The target is an EthD domain-containing protein from Nocardioides: MFTVTFVLHEKSGSDRSEALQYWRTTHADVVRRVPGVAHYVQQHALGAPEGEPPFLGVASLSFADEAAFGVAAGSEEFAAAVADVANFADADRLPTAFTEDVVIVG

The starting binder is a nanobody of 119 residues: QVQLVESGGGLVQAGGSLRLSCGASGTISDLYMIGWYRQASGKQRELVASITSRDGLYYADSVKGRFTISRDNAKNTVYLQMNSLKPEDTAVYYCKALRISSDGLSFYWGQGTQVTVSS

The predicted pose of the binder on its target:
Amino acid sequence: MFTVTFVLHEKSGSDRSEALQYWRTTHADVVRRVPGVAHYVQQHALGAPEGEPPFLGVASLSFADEAAFGVAAGSEEFAAAVADVANFADADRLPTAFTEDVVIVG
Amino acid sequence: QVQLVESGGGLVQAGGSLRLSCGASGTISDLYMIGWYRQASGKQRELVASITSRDGLYYADSVKGRFTISRDNAKNTVYLQMNSLKPEDTAVYYCKALRISSDGLSFYWGQGTQVTVSS
């Protein structure tokens, strides 16, 4: 699996509950159109040990291999998904990395 | 900001060869992927070949064995060597880059270069 992981941050002046609802519904539908997605997982930050959560959540988008991600990355659907982030999260604070799952306890 | 400049297009006879170049400039240290796309008249744009910063390669089935993508890091240039050209390869060829950084993703397109393959 080839995974791209995004850390999403709250947009200034936005309602956290509304942002999470948009992400799980409207944005999820946009991501479903991206070709070759094998797994798509949203981790919604519901709280923190102290104070407010430092991020809105974490998204993981997985493909069979890097070539499959390359096809997706070239698609209009992927460009649309990236553009849609601004509708519920801070598009200027979107840390992105390639990750792999190392499952220690199933 | 990233700027992409294509060159090397032109008219060629079937069976011939062309080499396209995509020169990248600007804030290019975080470029993840540079790909060649083509759009034939009346058709949708399609990905032809791509190369990643991790040396991942992709080729469309229609060009495998005939086209080779490569990168010269010293010149910040990606090449598409097109051999055994067919009339079906006639299209406007575009270079596209995807920049992935710790701050997010950005897409950049070149202006395109025409490739015409005569029978």

The site spans a helical stretch of the target from E66 to V82, the strand residues F6, T96 and F98, and a loop from A91 to P95. The nanobody meets the helical stretch with CDR1, CDR2 and part of its framework, while CDR3 extends across helix, strands and loop. Its residues are numbered sequentially, not by an antibody scheme.

All structures and binding effects described here are predicted, and none has been measured. Each mutant is built on and compared with the template, the best design so far.

The first mutation, I100→N, replaces a CDR3 isoleucine that rests against target F69, T96 and F98. It renders the binder less potent in the prediction. Asparagine touches only target T96, and other contacts lapse, including a backbone hydrogen bond from binder D103 to target L94. A polar amide is probably a poor partner for the two phenylalanine rings.

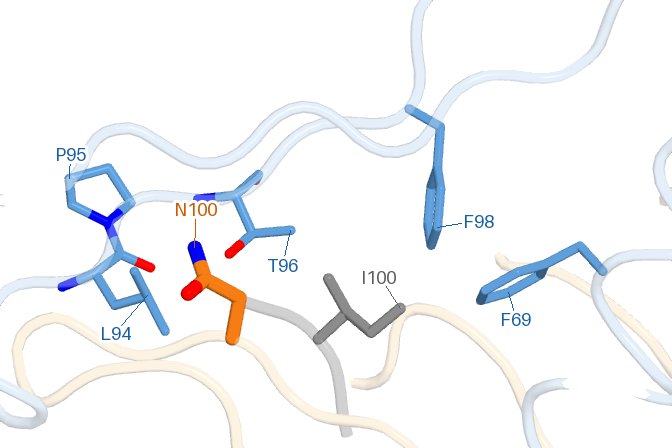
I100→N is shown with the old side chain in gray, the new one in orange, and target F69, L94, P95, T96 and F98 in blue. Throughout, dashed lines are the polar contacts of just the one model drawn; the description keeps to bonds found in a majority of the models.

In M33→L + G104→R, the CDR1 methionine lies on target G70, and the CDR3 glycine shares a backbone hydrogen bond with target L94. We can call the pair a predicted winner, and it enters the template. Leucine covers target G70 and A73, while arginine trades the backbone bond for a salt bridge to target D92. Elsewhere, binder Y37 gains a hydrogen bond to the backbone of target G74, and binder T52 loses one to target E66. Either the wider packing or the charge pair could explain the gain.

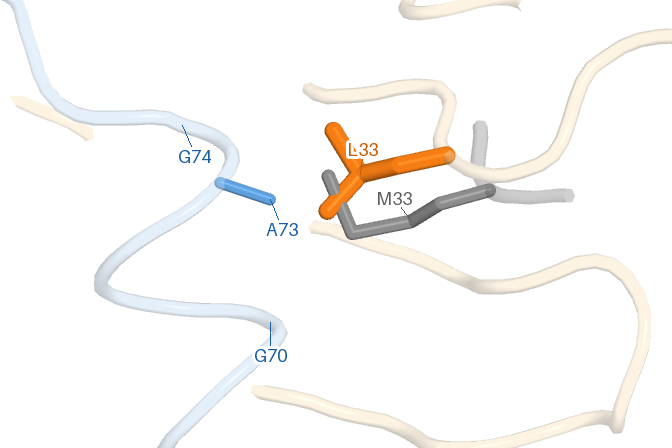
M33→L is shown beside target G70, A73 and G74.

Y32→V alters a CDR1 tyrosine that hydrogen-bonds to target E66 and leans on target F69 and F98. As long as it is included, the binder is expected to fall far short of the template. Valine reaches only target F98, although binder T52 regains its bond to target E66. The side chain seems too short to span the polar and aromatic parts of this patch.

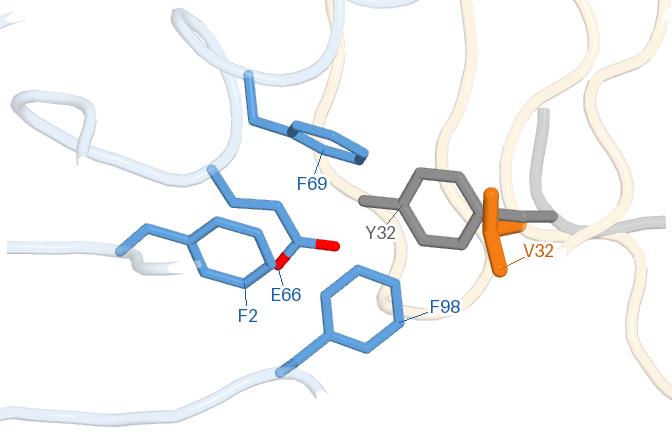
Y32→V is shown with target F2, E66, F69 and F98.

I100→V trims one carbon from the side chain that meets target F69, T96 and F98. With it in place, the modelled binder underperforms the template. Valine keeps target T96 but loses both rings, which suggests that hydrophobic character is not enough without reach.

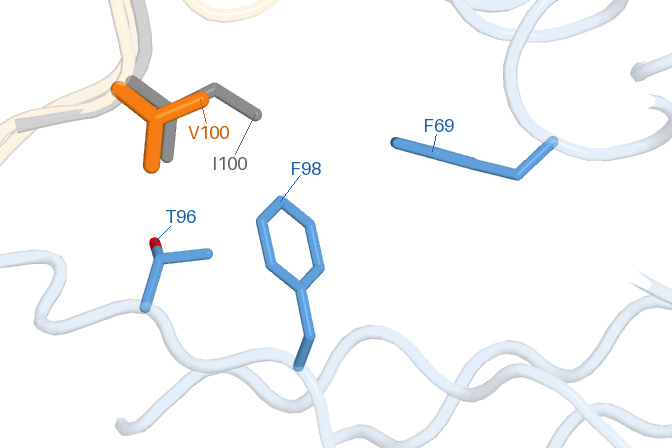
I100→V is shown with target F69, T96 and F98.

L33→E + L98→R puts charges in place of two leucines, the first touching target G70 and A73, the second, in CDR3, touching target A73. The pair renders the binder far less potent by prediction. The mutant cannot be placed reliably on the target, so its contacts are unknown. Burying charge against a nonpolar helix face is a plausible cost, but neither mutation can be blamed alone.

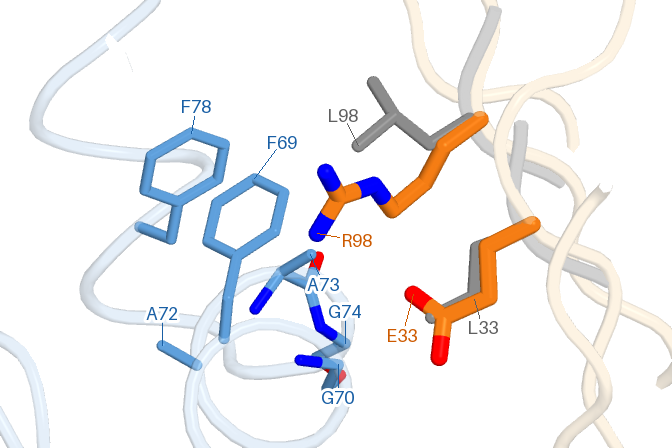
L33→E + L98→R is laid onto the template's pose, near target F69, G70, A72, A73, G74 and F78.

S53→N changes a CDR2 serine that has no persistent contact with the target. It counts as a winner for predicted binding and is carried forward. Asparagine makes no lasting contact either, so the contacts do not explain the gain.

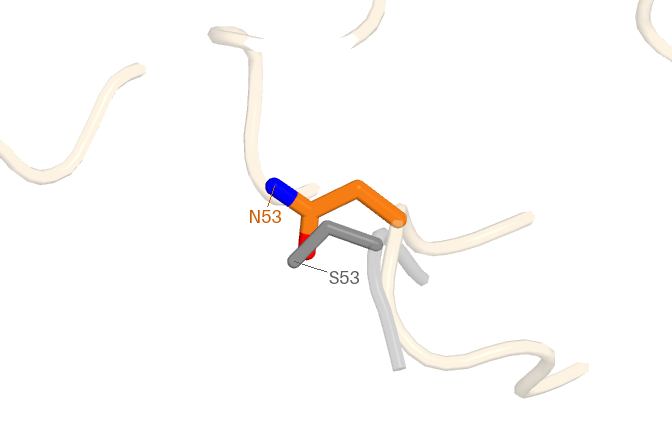
S53→N is shown with no target residue near enough to draw.

In L33→F + Y58→G, the leucine now lies over target G70, A73 and G74, and the CDR2 tyrosine touches target V71. With both mutations included, the binder is predicted to trail the template by a wide margin. Phenylalanine meets the same residues as leucine, while glycine gives up target V71. The lost packing may matter, but this mutant alone cannot separate the two effects.

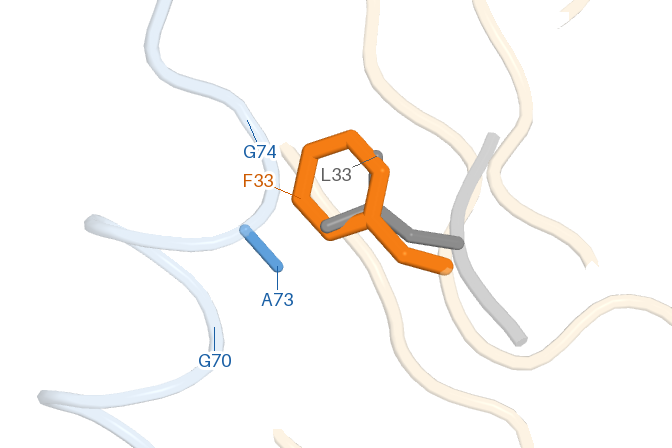
L33→F, from the double mutant, is shown with target G70, A73 and G74.

L33→F alone replaces the same leucine over target G70, A73 and G74. With it in place, the computed binder underperforms the template. The ring keeps those partners, and binder L98 gains contact with target A73, so the trouble may lie in fitting a bulky ring against the helix. The larger loss in the double mutant suggests that binder Y58 contributes too.

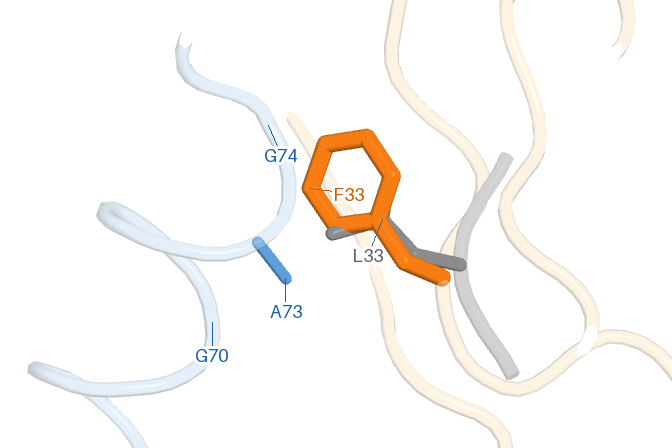
The single mutation L33→F is shown with target G70, A73 and G74.

G56→L adds a side chain at a CDR2 position with no regular partner on the target. It renders the binder more potent in the model and joins the template. Leucine lies against target E66, while binder R54 loses contact with target F98. The added side chain probably fills space beside the glutamate's carbon chain.

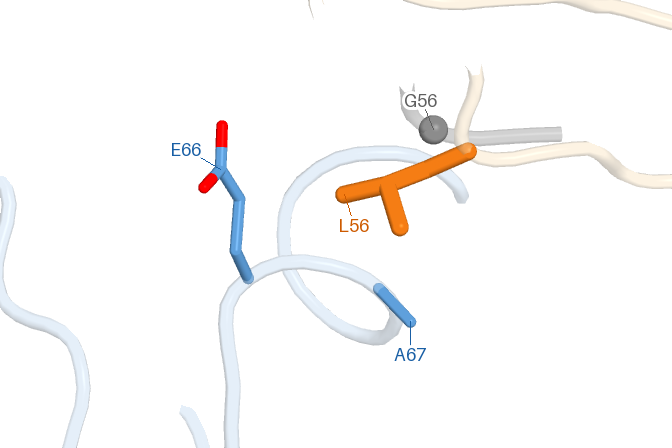
G56→L is shown with target E66 and A67.

D103→I changes a CDR3 aspartate whose backbone hydrogen-bonds to that of target L94. We can call it neutral for predicted binding, and the template keeps aspartate. The bond persists, presumably because it needs no side-chain atoms.

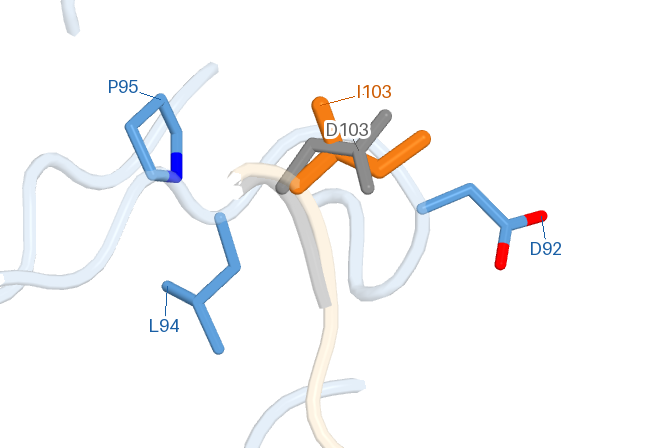
D103→I is shown with target D92, L94 and P95.

D103→Y places a ring at the same backbone link to target L94. As long as it is included, the binder is expected to track the template closely, and it is not adopted. Tyrosine preserves the bond and adds no contact, so its bulk appears to go unused.

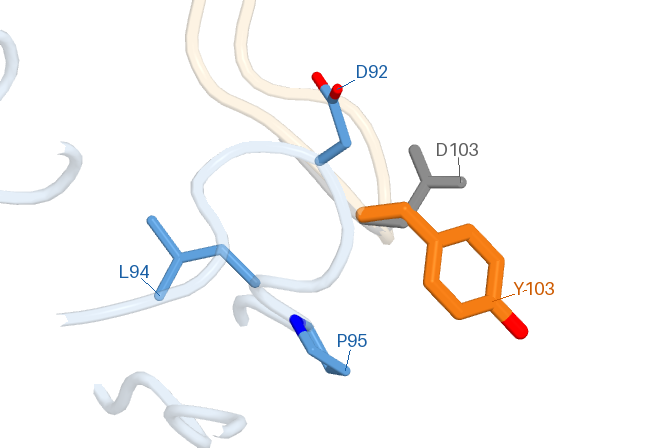
D103→Y is shown with target D92, L94 and P95.

R54→I + D103→S replaces a CDR2 arginine, which in this template forms a salt bridge with target E66, and the aspartate bonded to target L94. With both in place, the modelled binder falls far below the template. Isoleucine still touches target E66 but cannot pair with its charge, while serine keeps the backbone bond. Given the tolerance seen at binder position 103, the lost salt bridge is the likelier cause, although it is not tested alone.

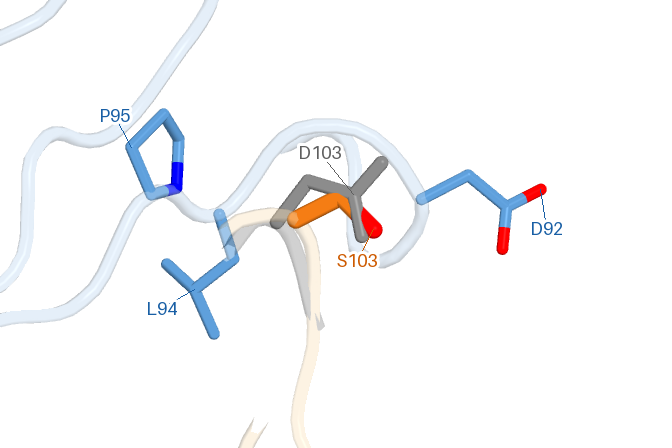
D103→S, from the double mutant, is shown with target D92, L94 and P95.

D103→M gives the residue bonded to target L94 a long, flexible side chain. It leaves the binder neither more nor less potent by prediction, and the template stands. Methionine retains the bond and also reaches target R93 and P95, contacts that apparently add little.

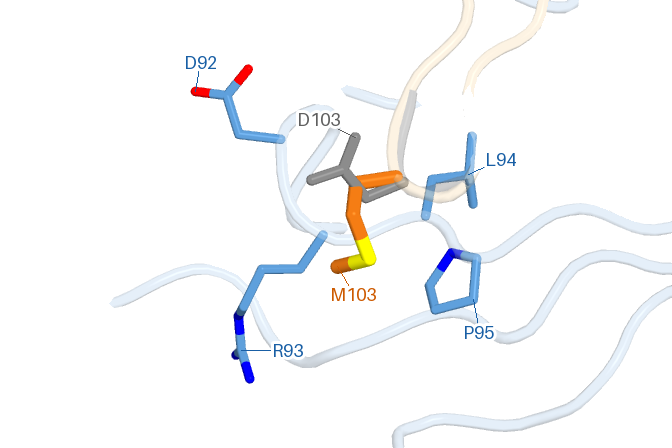
D103→M is shown with target D92, R93, L94 and P95.

I100→H sets an imidazole where isoleucine meets target F69, T96 and F98. It is a heavy loser for predicted binding. Histidine holds target T96 and F98 but misses F69, and its flat, polar ring probably suits this largely hydrophobic patch poorly.

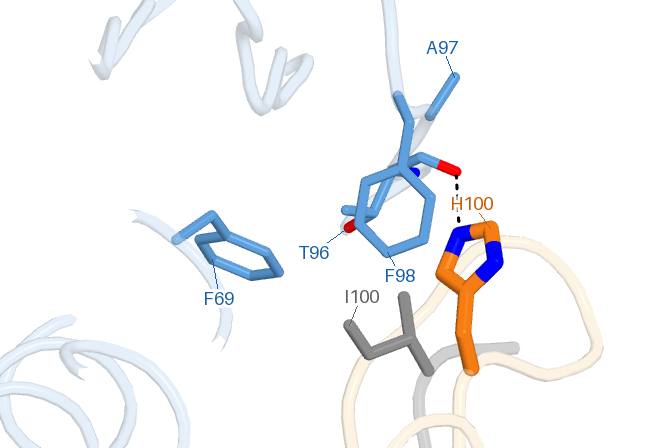
I100→H is shown with target F69, T96, A97 and F98.

Y32→K replaces the tyrosine that spans target E66, F69 and F98. As long as lysine is there, the binder is expected to underperform the template severely. It forms a salt bridge with target E66 and touches both rings, yet binder I100 loses target F69. A charge pair seemingly cannot make up for aromatic packing.

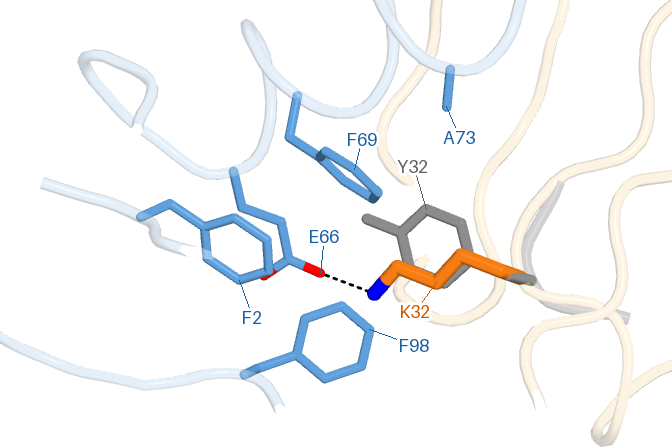
Y32→K is shown with target F2, E66, F69, A73 and F98.

I100→K brings a charge to the position facing target F69, T96 and F98. With it in place, the computed binder lags far behind the template. Lysine runs along target T96, A97 and F98 and hydrogen-bonds to the backbone of T96, while binder R104 gains a bond to the backbone of target D92. Like asparagine, valine and histidine, it loses target F69, a likely common cause.

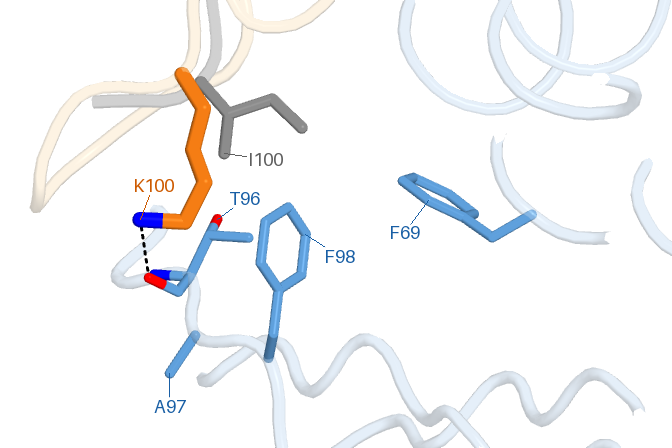
I100→K is shown with target F69, T96, A97 and F98.

Y32→W + L105→F enlarges both the tyrosine at target E66, F69 and F98 and a CDR3 leucine nestled among target F6, F78, V82 and T96. The pair renders the binder less potent in the prediction. Tryptophan adds target G70 and A73 but forfeits the hydrogen bond to E66. Phenylalanine adds target L94, and binder I100 loses target T96. The missing bond or crowding could be responsible, and the two mutations cannot be judged separately.

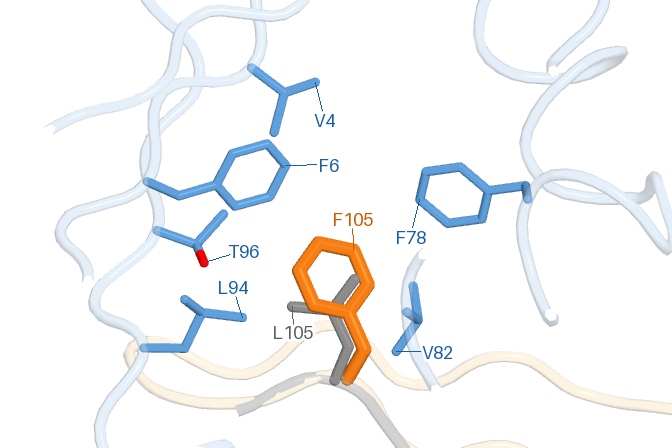
L105→F, from the double mutant, is shown with target V4, F6, F78, V82, L94 and T96.

Y32→N puts a small amide where tyrosine engages target E66, F69 and F98. We can call it a loser for predicted binding. Asparagine only grazes target F98 and, although capable of hydrogen bonding, is probably too short to reach target E66.

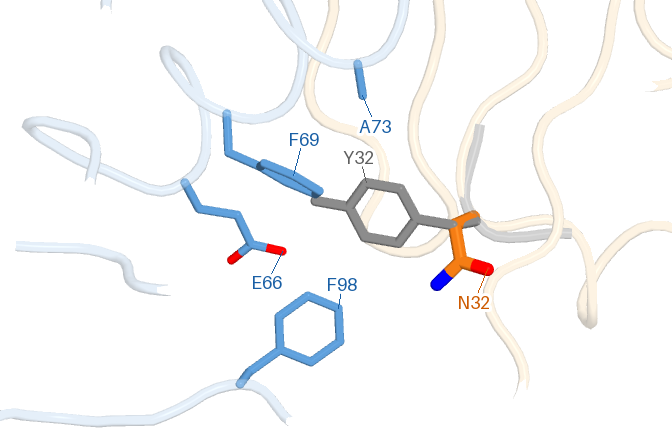
Y32→N is shown with target E66, F69, A73 and F98.

The best design carries M33→L + S53→N + G56→L + G104→R and is predicted to bind far better than the starting nanobody. Its sequence is: QVQLVESGGGLVQAGGSLRLSCGASGTISDLYLIGWYRQASGKQRELVASITNRDLLYYADSVKGRFTISRDNAKNTVYLQMNSLKPEDTAVYYCKALRISSDRLSFYWGQGTQVTVSS

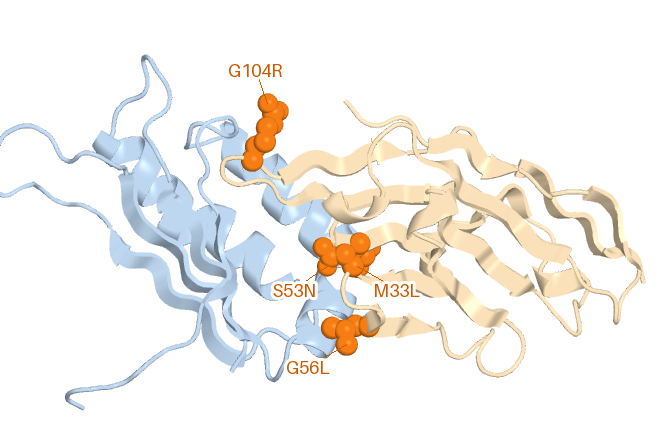
The final complex is shown with the target in pale blue, the binder in pale orange and the mutated side chains as orange spheres.

Against this target, the predictions favor closely fitted hydrophobic packing bordered by partners for the acidic residues. Target F69 and F98 are best served by a tyrosine at binder position 32, which also hydrogen-bonds to target E66, and an isoleucine at binder position 100, long enough to reach both rings. Leucine at binder position 33 suits the helix face at target G70, A73 and G74, with binder Y58 beside it on target V71. Binder L105 and F107 cover target F78 and V82, although neither is varied alone.

Around this core, the predictions favor leucine at binder position 56 and, for no evident reason, asparagine at 53. Arginines at binder positions 54 and 104 pair with target E66 and D92, though their support comes only from double mutants. Binder position 103 bonds through its backbone and accepts varied side chains. The changes to avoid are shorter, polar or charged residues at binder position 100, loss of the tyrosine at 32, a bulky ring at 33 and, probably, charges against the nonpolar face of the target helix.